The target is a PTS EIIA type-4 domain-containing protein from Bacillota.

Target sequence: MVGILVTTHGMMAAGVIDSGAMIVGKQIHVEHISLTDTGIENYIQRLTKLLHNMRTDYKELLILCDLKSGTPYNECFRYILQHGCDNEIKLIAGLNLPMYLETVLASRDMSLEDLSLVAEKSGKLNIELLVL

Starting minibinder sequence: GDGDDDDDAREKRILAMAIMEVIKILYLAIKKADDDDDDDDDEDIKEAKELLKELADEAIEFIREQGVV

In silico complex, binder last:
Amino acid sequence: MVGILVTTHGMMAAGVIDSGAMIVGKQIHVEHISLTDTGIENYIQRLTKLLHNMRTDYKELLILCDLKSGTPYNECFRYILQHGCDNEIKLIAGLNLPMYLETVLASRDMSLEDLSLVAEKSGKLNIELLVL
Amino acid sequence: GDGDDDDDAREKRILAMAIMEVIKILYLAIKKADDDDDDDDDEDIKEAKELLKELADEAIEFIREQGVV
Repeated sequence: MVGILVTTHGMMAAGVIDSGAMIVGKQIHVEHISLTDTGIENYIQRLTKLLHNMRTDYKELLILCDLKSGTPYNECFRYILQHGCDNEIKLIAGLNLPMYLETVLASRDMSLEDLSLVAEKSGKLNIELLVL
Repeated sequence: GDGDDDDDAREKRILAMAIMEVIKILYLAIKKADDDDDDDDDEDIKEAKELLKELADEAIEFIREQGVV
């Protein structure tokens, strides 16, 4: 089972998880952490501790973040570099609700590599202008 | 008016994305060199990995100093 971390600016992470629970129920393998007005150093300390703790429970992690090259993305990328764990941890930016839903539903039965591709595809596929 | 401020923020955002893309490219190059080299130059690859970690730290601090969050 792949562990899931959702990390975003502000309350987006909690909101996506809450919306997901309305559709597929609560998910025990999902954690979240937000960059808030308590500052970046507080965020880095909390993120590092949470990632370390999740790695004791899950061999593989998929991280979903909101903004490519924003602080959550950069700090997760830094963590992966510092710990040499890019085989055990993957990172996707551009989180939306379809990406989250596919991730949590498929994470029980897929490898990290396959899950990462499916999650990205679902997120992209479900962005569509209604053309009439 | 605010148009110039919006363009400045957009340019800083683009710069941040470009910087992090370079870090990714360097990591992939080091990883490929590590995978292709069975025995030789292990000390050079270790040194390159450490330099990349330092570069990534500096790059992320620079992005933060530009006000990109």

The structures and binding effects described here are plausible, but all are computed and none is measured.

## Round 1

My read on the binder substitutions A16G, K31S, A56G and V69T is a probable large loss in affinity against the starting design, our baseline. The variant has no reliable pose. In the baseline, binder K31 forms a salt bridge with target D86, and the terminal V69 packs against target L35 while its backbone hydrogen-bonds to target H9. Serine cannot keep the salt bridge, and glycine may loosen both binder helices.

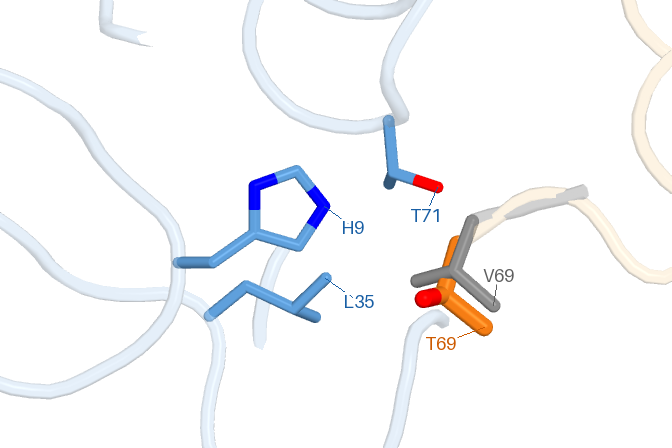
V69T beside target H9, L35 and T71, with the old side chain gray, the new one orange and target residues blue. Each close-up shows one of several predicted models, with close polar atoms joined by dashes; only those that persist from model to model count as bonds in the text.

## Round 2

Predicted binding after M20T, Y27F, K53W and I60M is far worse than the baseline's. No dependable complex emerges. The original binder residues cover much of one target helix: M20 lies against its N74 and F77, I60 against N74 and R78, Y27 against L81, and K53 against Q82. Threonine may be too short to replace M20, but four simultaneous changes leave the cause open.

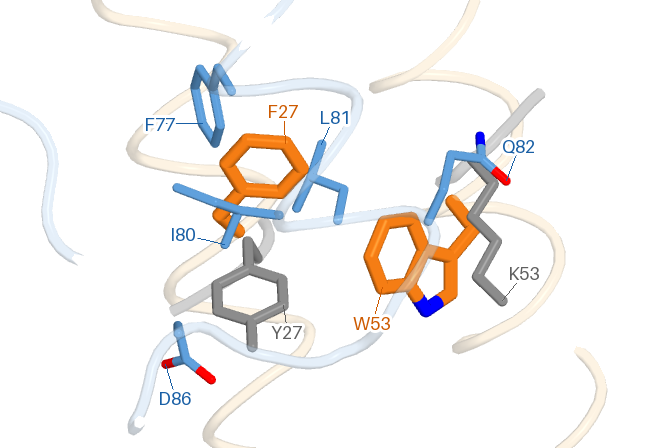
Y27F and K53W, laid onto the earlier design's pose, near target F77, L81, Q82 and D86.

## Round 3

Against the target, the R13W, Y27V, K53S, D57W variant is predicted to perform far worse than the baseline. Its placement is uncertain. Binder R13 originally rests on target L67, and binder D57 pairs with target R78. Tryptophan cannot supply that negative charge, and valine and serine offer less reach toward target L81 and Q82.

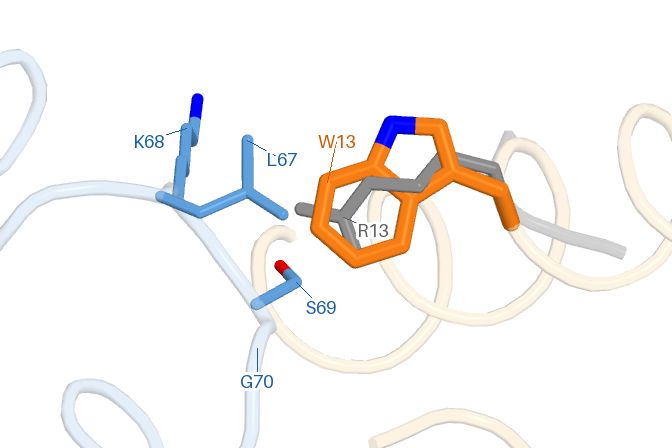
R13W beside target L67, K68, S69 and G70.

## Round 4

R13Y, Y27W, I60E and I63A probably bring a large loss in affinity. Again the binder cannot be placed with confidence. Glutamate might seem suited to target R78, but it puts a charge where binder I60 provides nonpolar packing, close to target E75. That is one possible cost, alongside the changed shapes at the other positions.

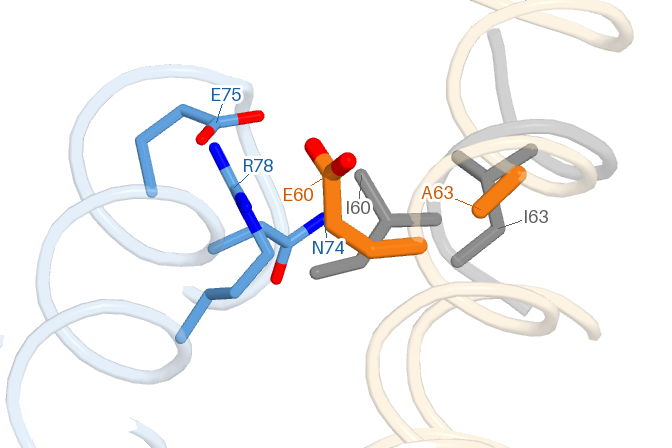
I60E and I63A near target N74, E75 and R78.

## Round 5

Modelled binding after K31Y and L52Y is on par with the baseline's. Both tyrosines pack against target L81, as does binder K53, which leaves target Q82. The salt bridge to target D86 passes from binder K31 to K32, while binder K24 and Y27 lose packing on target F77 and D86, respectively. Gains and losses appear to cancel, and the baseline stays.

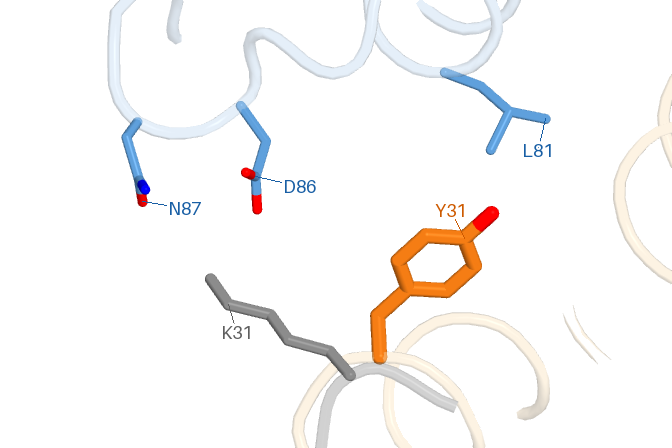
K31Y near target L81, D86 and N87.

## Round 6

The R13K, E21Q, K31Y, A56P variant is expected to perform far worse than the baseline. No trustworthy pose is found. K31Y was tolerated alongside L52Y, so suspicion falls more on the others. Proline is a natural suspect because it breaks the backbone hydrogen bonding within the binder's second helix. E21Q also removes a negative charge near target K68.

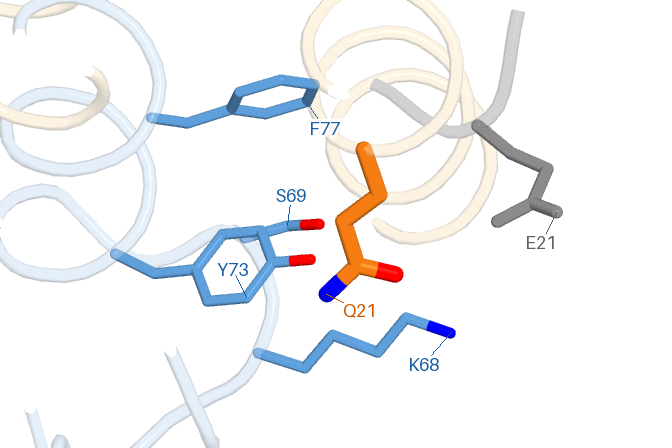
E21Q, laid onto the earlier design's pose, near target K68, S69, Y73 and F77.

## Round 7

My read on R13L and R64K is a probable loss in affinity. Binder L13 keeps the packing on target L67, and K64 keeps that on target I40. However, the salt bridge from position 64 moves from target E41 to E75, bringing the lysine near the positive target R78. This repulsion may outweigh a new backbone hydrogen bond between binder V69 and target T71.

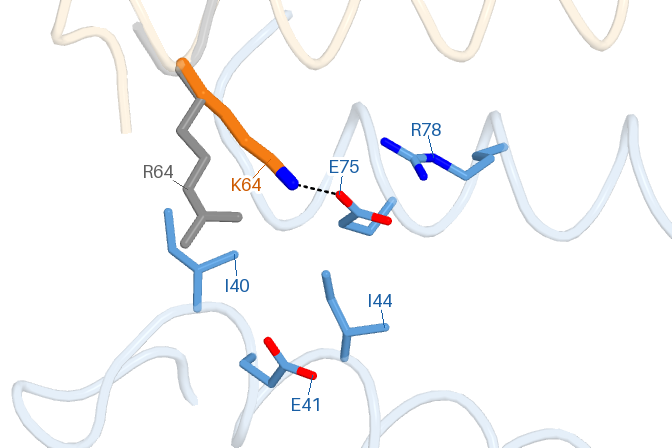
R64K among target I40, E41, I44, E75 and R78.

## Round 8

Predicted binding after A56F and V68S is worse than the baseline's. Binder A56 only grazes target L81, whereas phenylalanine packs against target F77, R78 and L81. Yet binder R64 loses its salt bridge to target E41, binder K53 leaves target Q82, and S68 makes no lasting contact. The large ring may shift the helix, so that added packing costs interactions elsewhere.

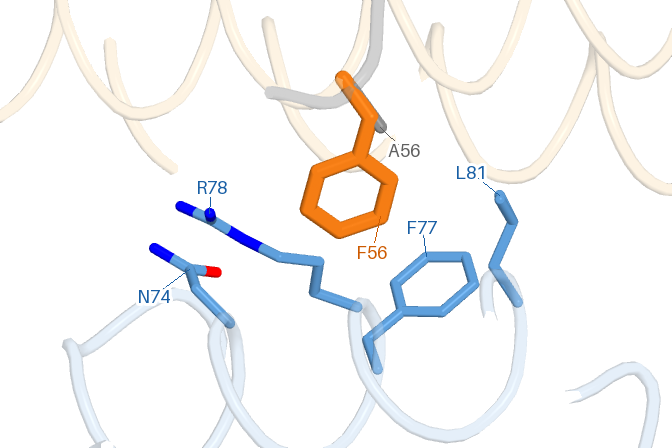
A56F near target N74, F77, R78 and L81.

## Round 9

Against the target, the Y27F, E61D variant is predicted to perform better than the baseline. Binder F27 gives up tyrosine's hydrogen bond to target D86 but still packs on target L81 and D86. Binder E61 had no stable contact, while the shorter D61 joins D57 in pairing with target R78. That salt bridge is a plausible source of the gain, though neither substitution is tested alone. Both carry forward into the new baseline.

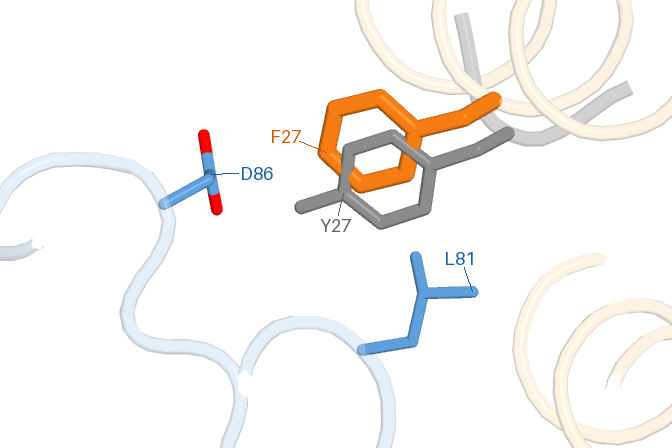
Y27F beside target L81 and D86.

## Round 10

M20I, K53Y, I60N and R64I probably cause a large loss in affinity. Binder I20 still packs around target F77, Y53 hydrogen-bonds to the backbone of target L81, and N60 hydrogen-bonds to target E75. But position 60 no longer packs on target N74 and R78, and the salt bridges from binder positions 61 and 64 to target R78 and E41 disappear. The new hydrogen bonds seem a poor exchange.

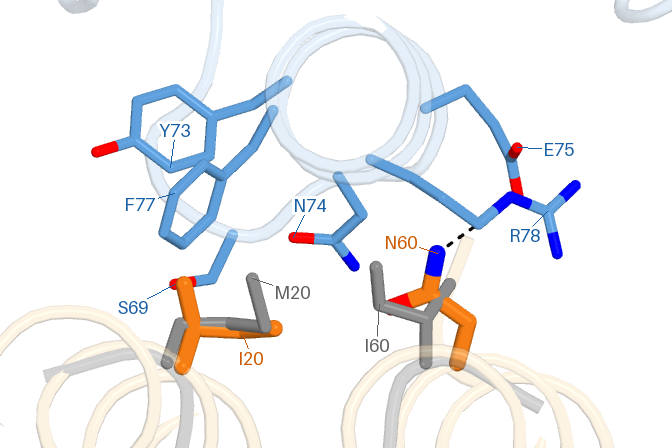
M20I and I60N near target Y73, N74, E75, F77 and R78.

## Round 11

Computed binding after A16G and D57A is worse than the baseline's. Binder position 16 only brushes target S69 either way. Alanine at 57 loses both the salt bridge to target R78 and a hydrogen bond to target Q82. Binder R64 also leaves target E41 and sits near R78. Poorer charge pairing is a likely explanation, although glycine may weaken the first helix too.

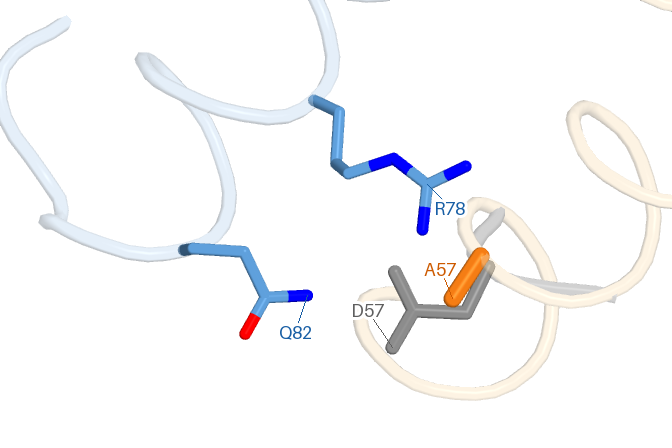
D57A beside target R78 and Q82.

## Round 12

The K53M, D57G, R64Y, V69G variant is expected to perform worse than the baseline. Binder M53 packs on target L81 and Q82, Y64 packs on target I40 and T71 and hydrogen-bonds to target E75, and G69 adds backbone bonding to T71. These additions apparently fail to repay the salt bridges that binder D57 and R64 made to target R78 and E41.

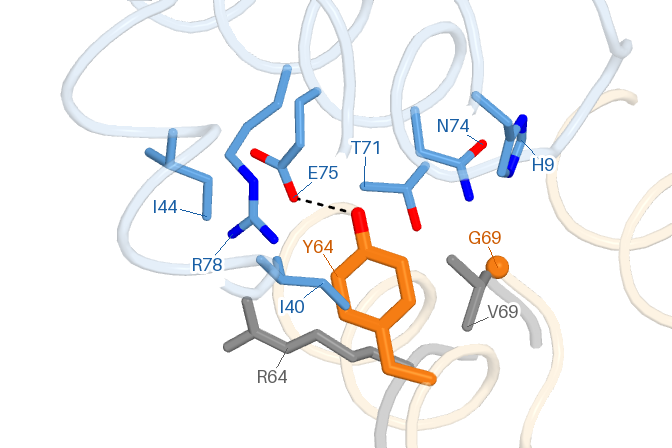
R64Y and V69G near target H9, I40, T71 and E75.

## Round 13

My read on E21M, I23V, D57S and I60V is a probable loss in affinity. The binder valines preserve packing, V23 on target F77 and V60 on target N74 and R78. M21, however, loses the salt bridge that binder E21 makes to target K68 in this baseline, and S57 offers R78 only a hydrogen bond. Removing acids opposite two positive target residues plausibly explains the decline.

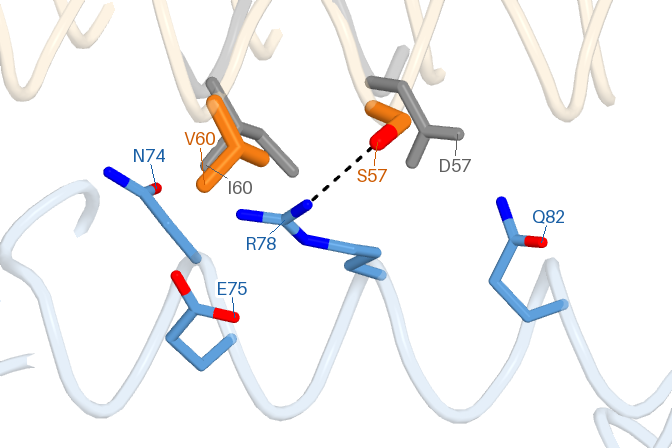
I60V and D57S near target N74, E75, R78 and Q82.

## Round 14

Predicted binding after M20E, K31T, K53Y and V69H is far worse than the baseline's. Binder E20 hydrogen-bonds to target S69 and N74, but places a charge against the rings of target Y73 and F77, where shedding water is probably costly. The salt bridges to target D86 and K68 vanish too. Binder Y53 trades target Q82 for L81, and H69 adds backbone bonding to target T71, apparently without making up the difference.

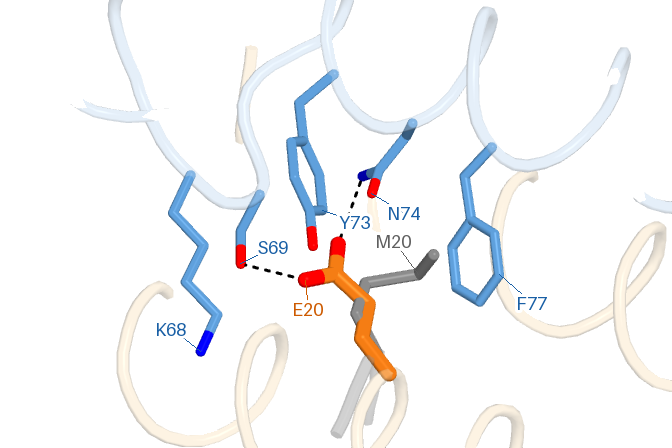
M20E among target K68, S69, Y73, N74 and F77.

## Round 15

Against the target, the M17D, E21D, D34E, V69Q variant is predicted to perform better than the baseline. Binder D17 replaces methionine's packing on target S69 with a hydrogen bond, and D21 keeps the salt bridge to target K68. Acids seem well suited to this polar, positively charged loop. Binder Q69 keeps the backbone bond to target H9 and adds bonding to T71, though losing variants have done so too. Binder position 34 makes no steady contact before or after. All four carry forward into the new baseline, with the credit unresolved.

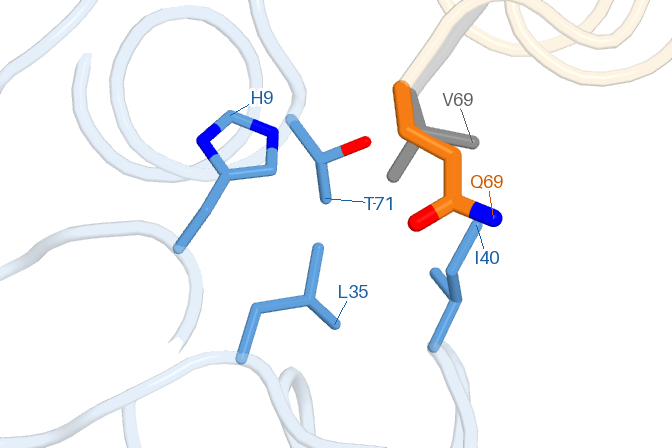
V69Q near target H9, L35, I40 and T71.

## Round 16

I23M, K31R, I60N and Q69E probably bring a large loss in affinity. The prediction settles on no clear pose. Methionine stays nonpolar opposite target F77, and arginine stays positive opposite target D86, while E69 adds charge at the binder's terminus. I60N, shared with round 10, is a reasonable suspect because there it gave up packing on target N74 and R78.

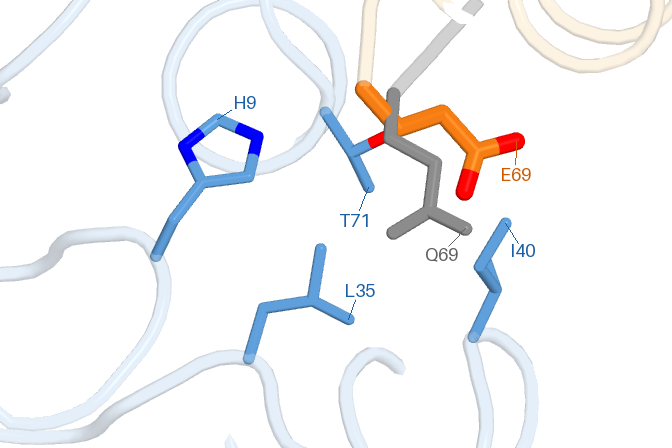
Q69E near target H9, L35, I40 and T71.

## Round 17

Modelled binding after R13A, A16N, I60A and Q69M is far worse than the baseline's. Binder A13 loses arginine's packing on target L67 and its hydrogen bond to the backbone of target K68. A60 hardly reaches the target, and binder D57 and D61 lose their links to target Q82 and R78, respectively. Binder N16 gains a backbone bond to target S69 and M69 packs on L67, but trimming two large side chains probably costs more.

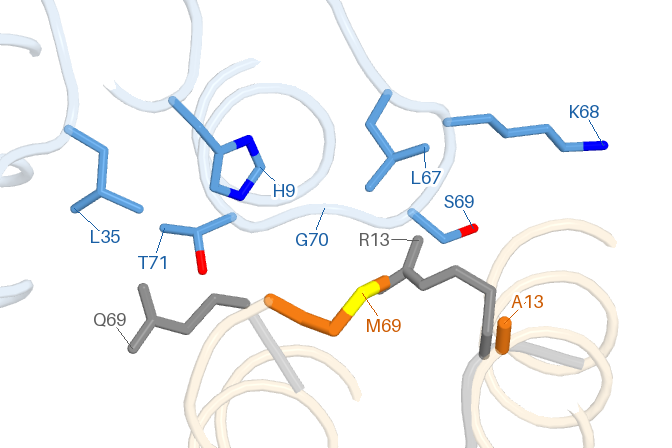
Q69M and R13A near target H9, L67, K68, S69 and T71.

## Round 18

The I23L, D39P variant is expected to perform on par with the baseline. Leucine packs on target F77 as isoleucine did, and binder position 39 lies in a loop with no steady target contact. Binder L52 and K53 gain contacts with target L81 and Q82, perhaps offset by binder K24 approaching the like-charged target K68. Neither substitution is kept.

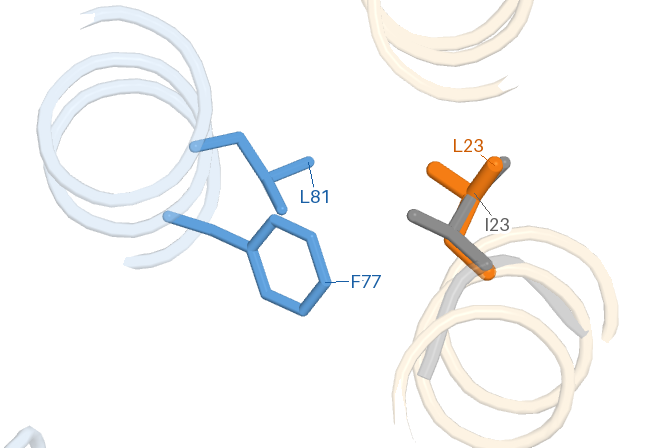
I23L beside target F77 and L81.

## What the predictions favor

The best design overall comes from round 15 and carries M17D, E21D, Y27F, D34E, E61D and V69Q. It is predicted to bind better than the start, with a confidently modelled interface.

Final sequence: GDGDDDDDAREKRILADAIMDVIKILFLAIKKAEDDDDDDDDEDIKEAKELLKELADEAIDFIREQGVQ

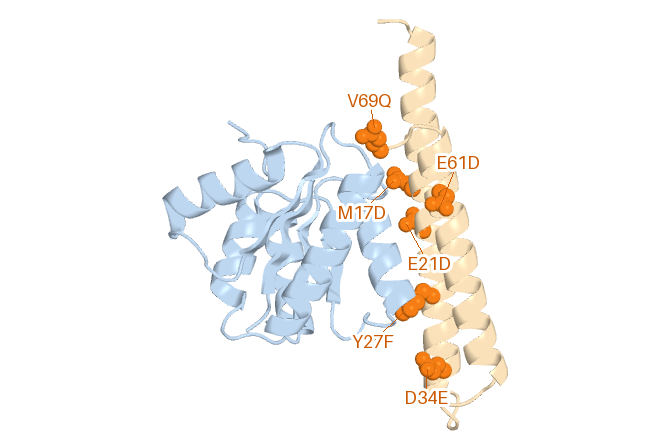
The whole final complex, with the target pale blue, the binder pale orange and side chains that differ from the start as orange spheres.

The predictions favor a nonpolar center over target Y73, N74, F77, R78 and L81. The binder supplies methionine at 20, isoleucine or leucine at 23, an aromatic ring at 27 and isoleucine at 60. Every variant replacing M20 or I60 is predicted to bind worse, though always with other substitutions present.

Around that center, they favor matched charges: binder D57 and D61 for target R78, D21 for target K68, R64 for target E41, and a lysine near position 31 for target D86. Binder R13 and D17 provide a long side chain and a hydrogen-bond acceptor for the target loop from L67 to S69. The binder's terminal residue holds target H9 and T71 through backbone bonds, which several side chains allow.

The predictions argue against polar or small residues in the center, glycine or proline within the helices, positive charge close to target R78, and extra packing bought at the expense of salt bridges.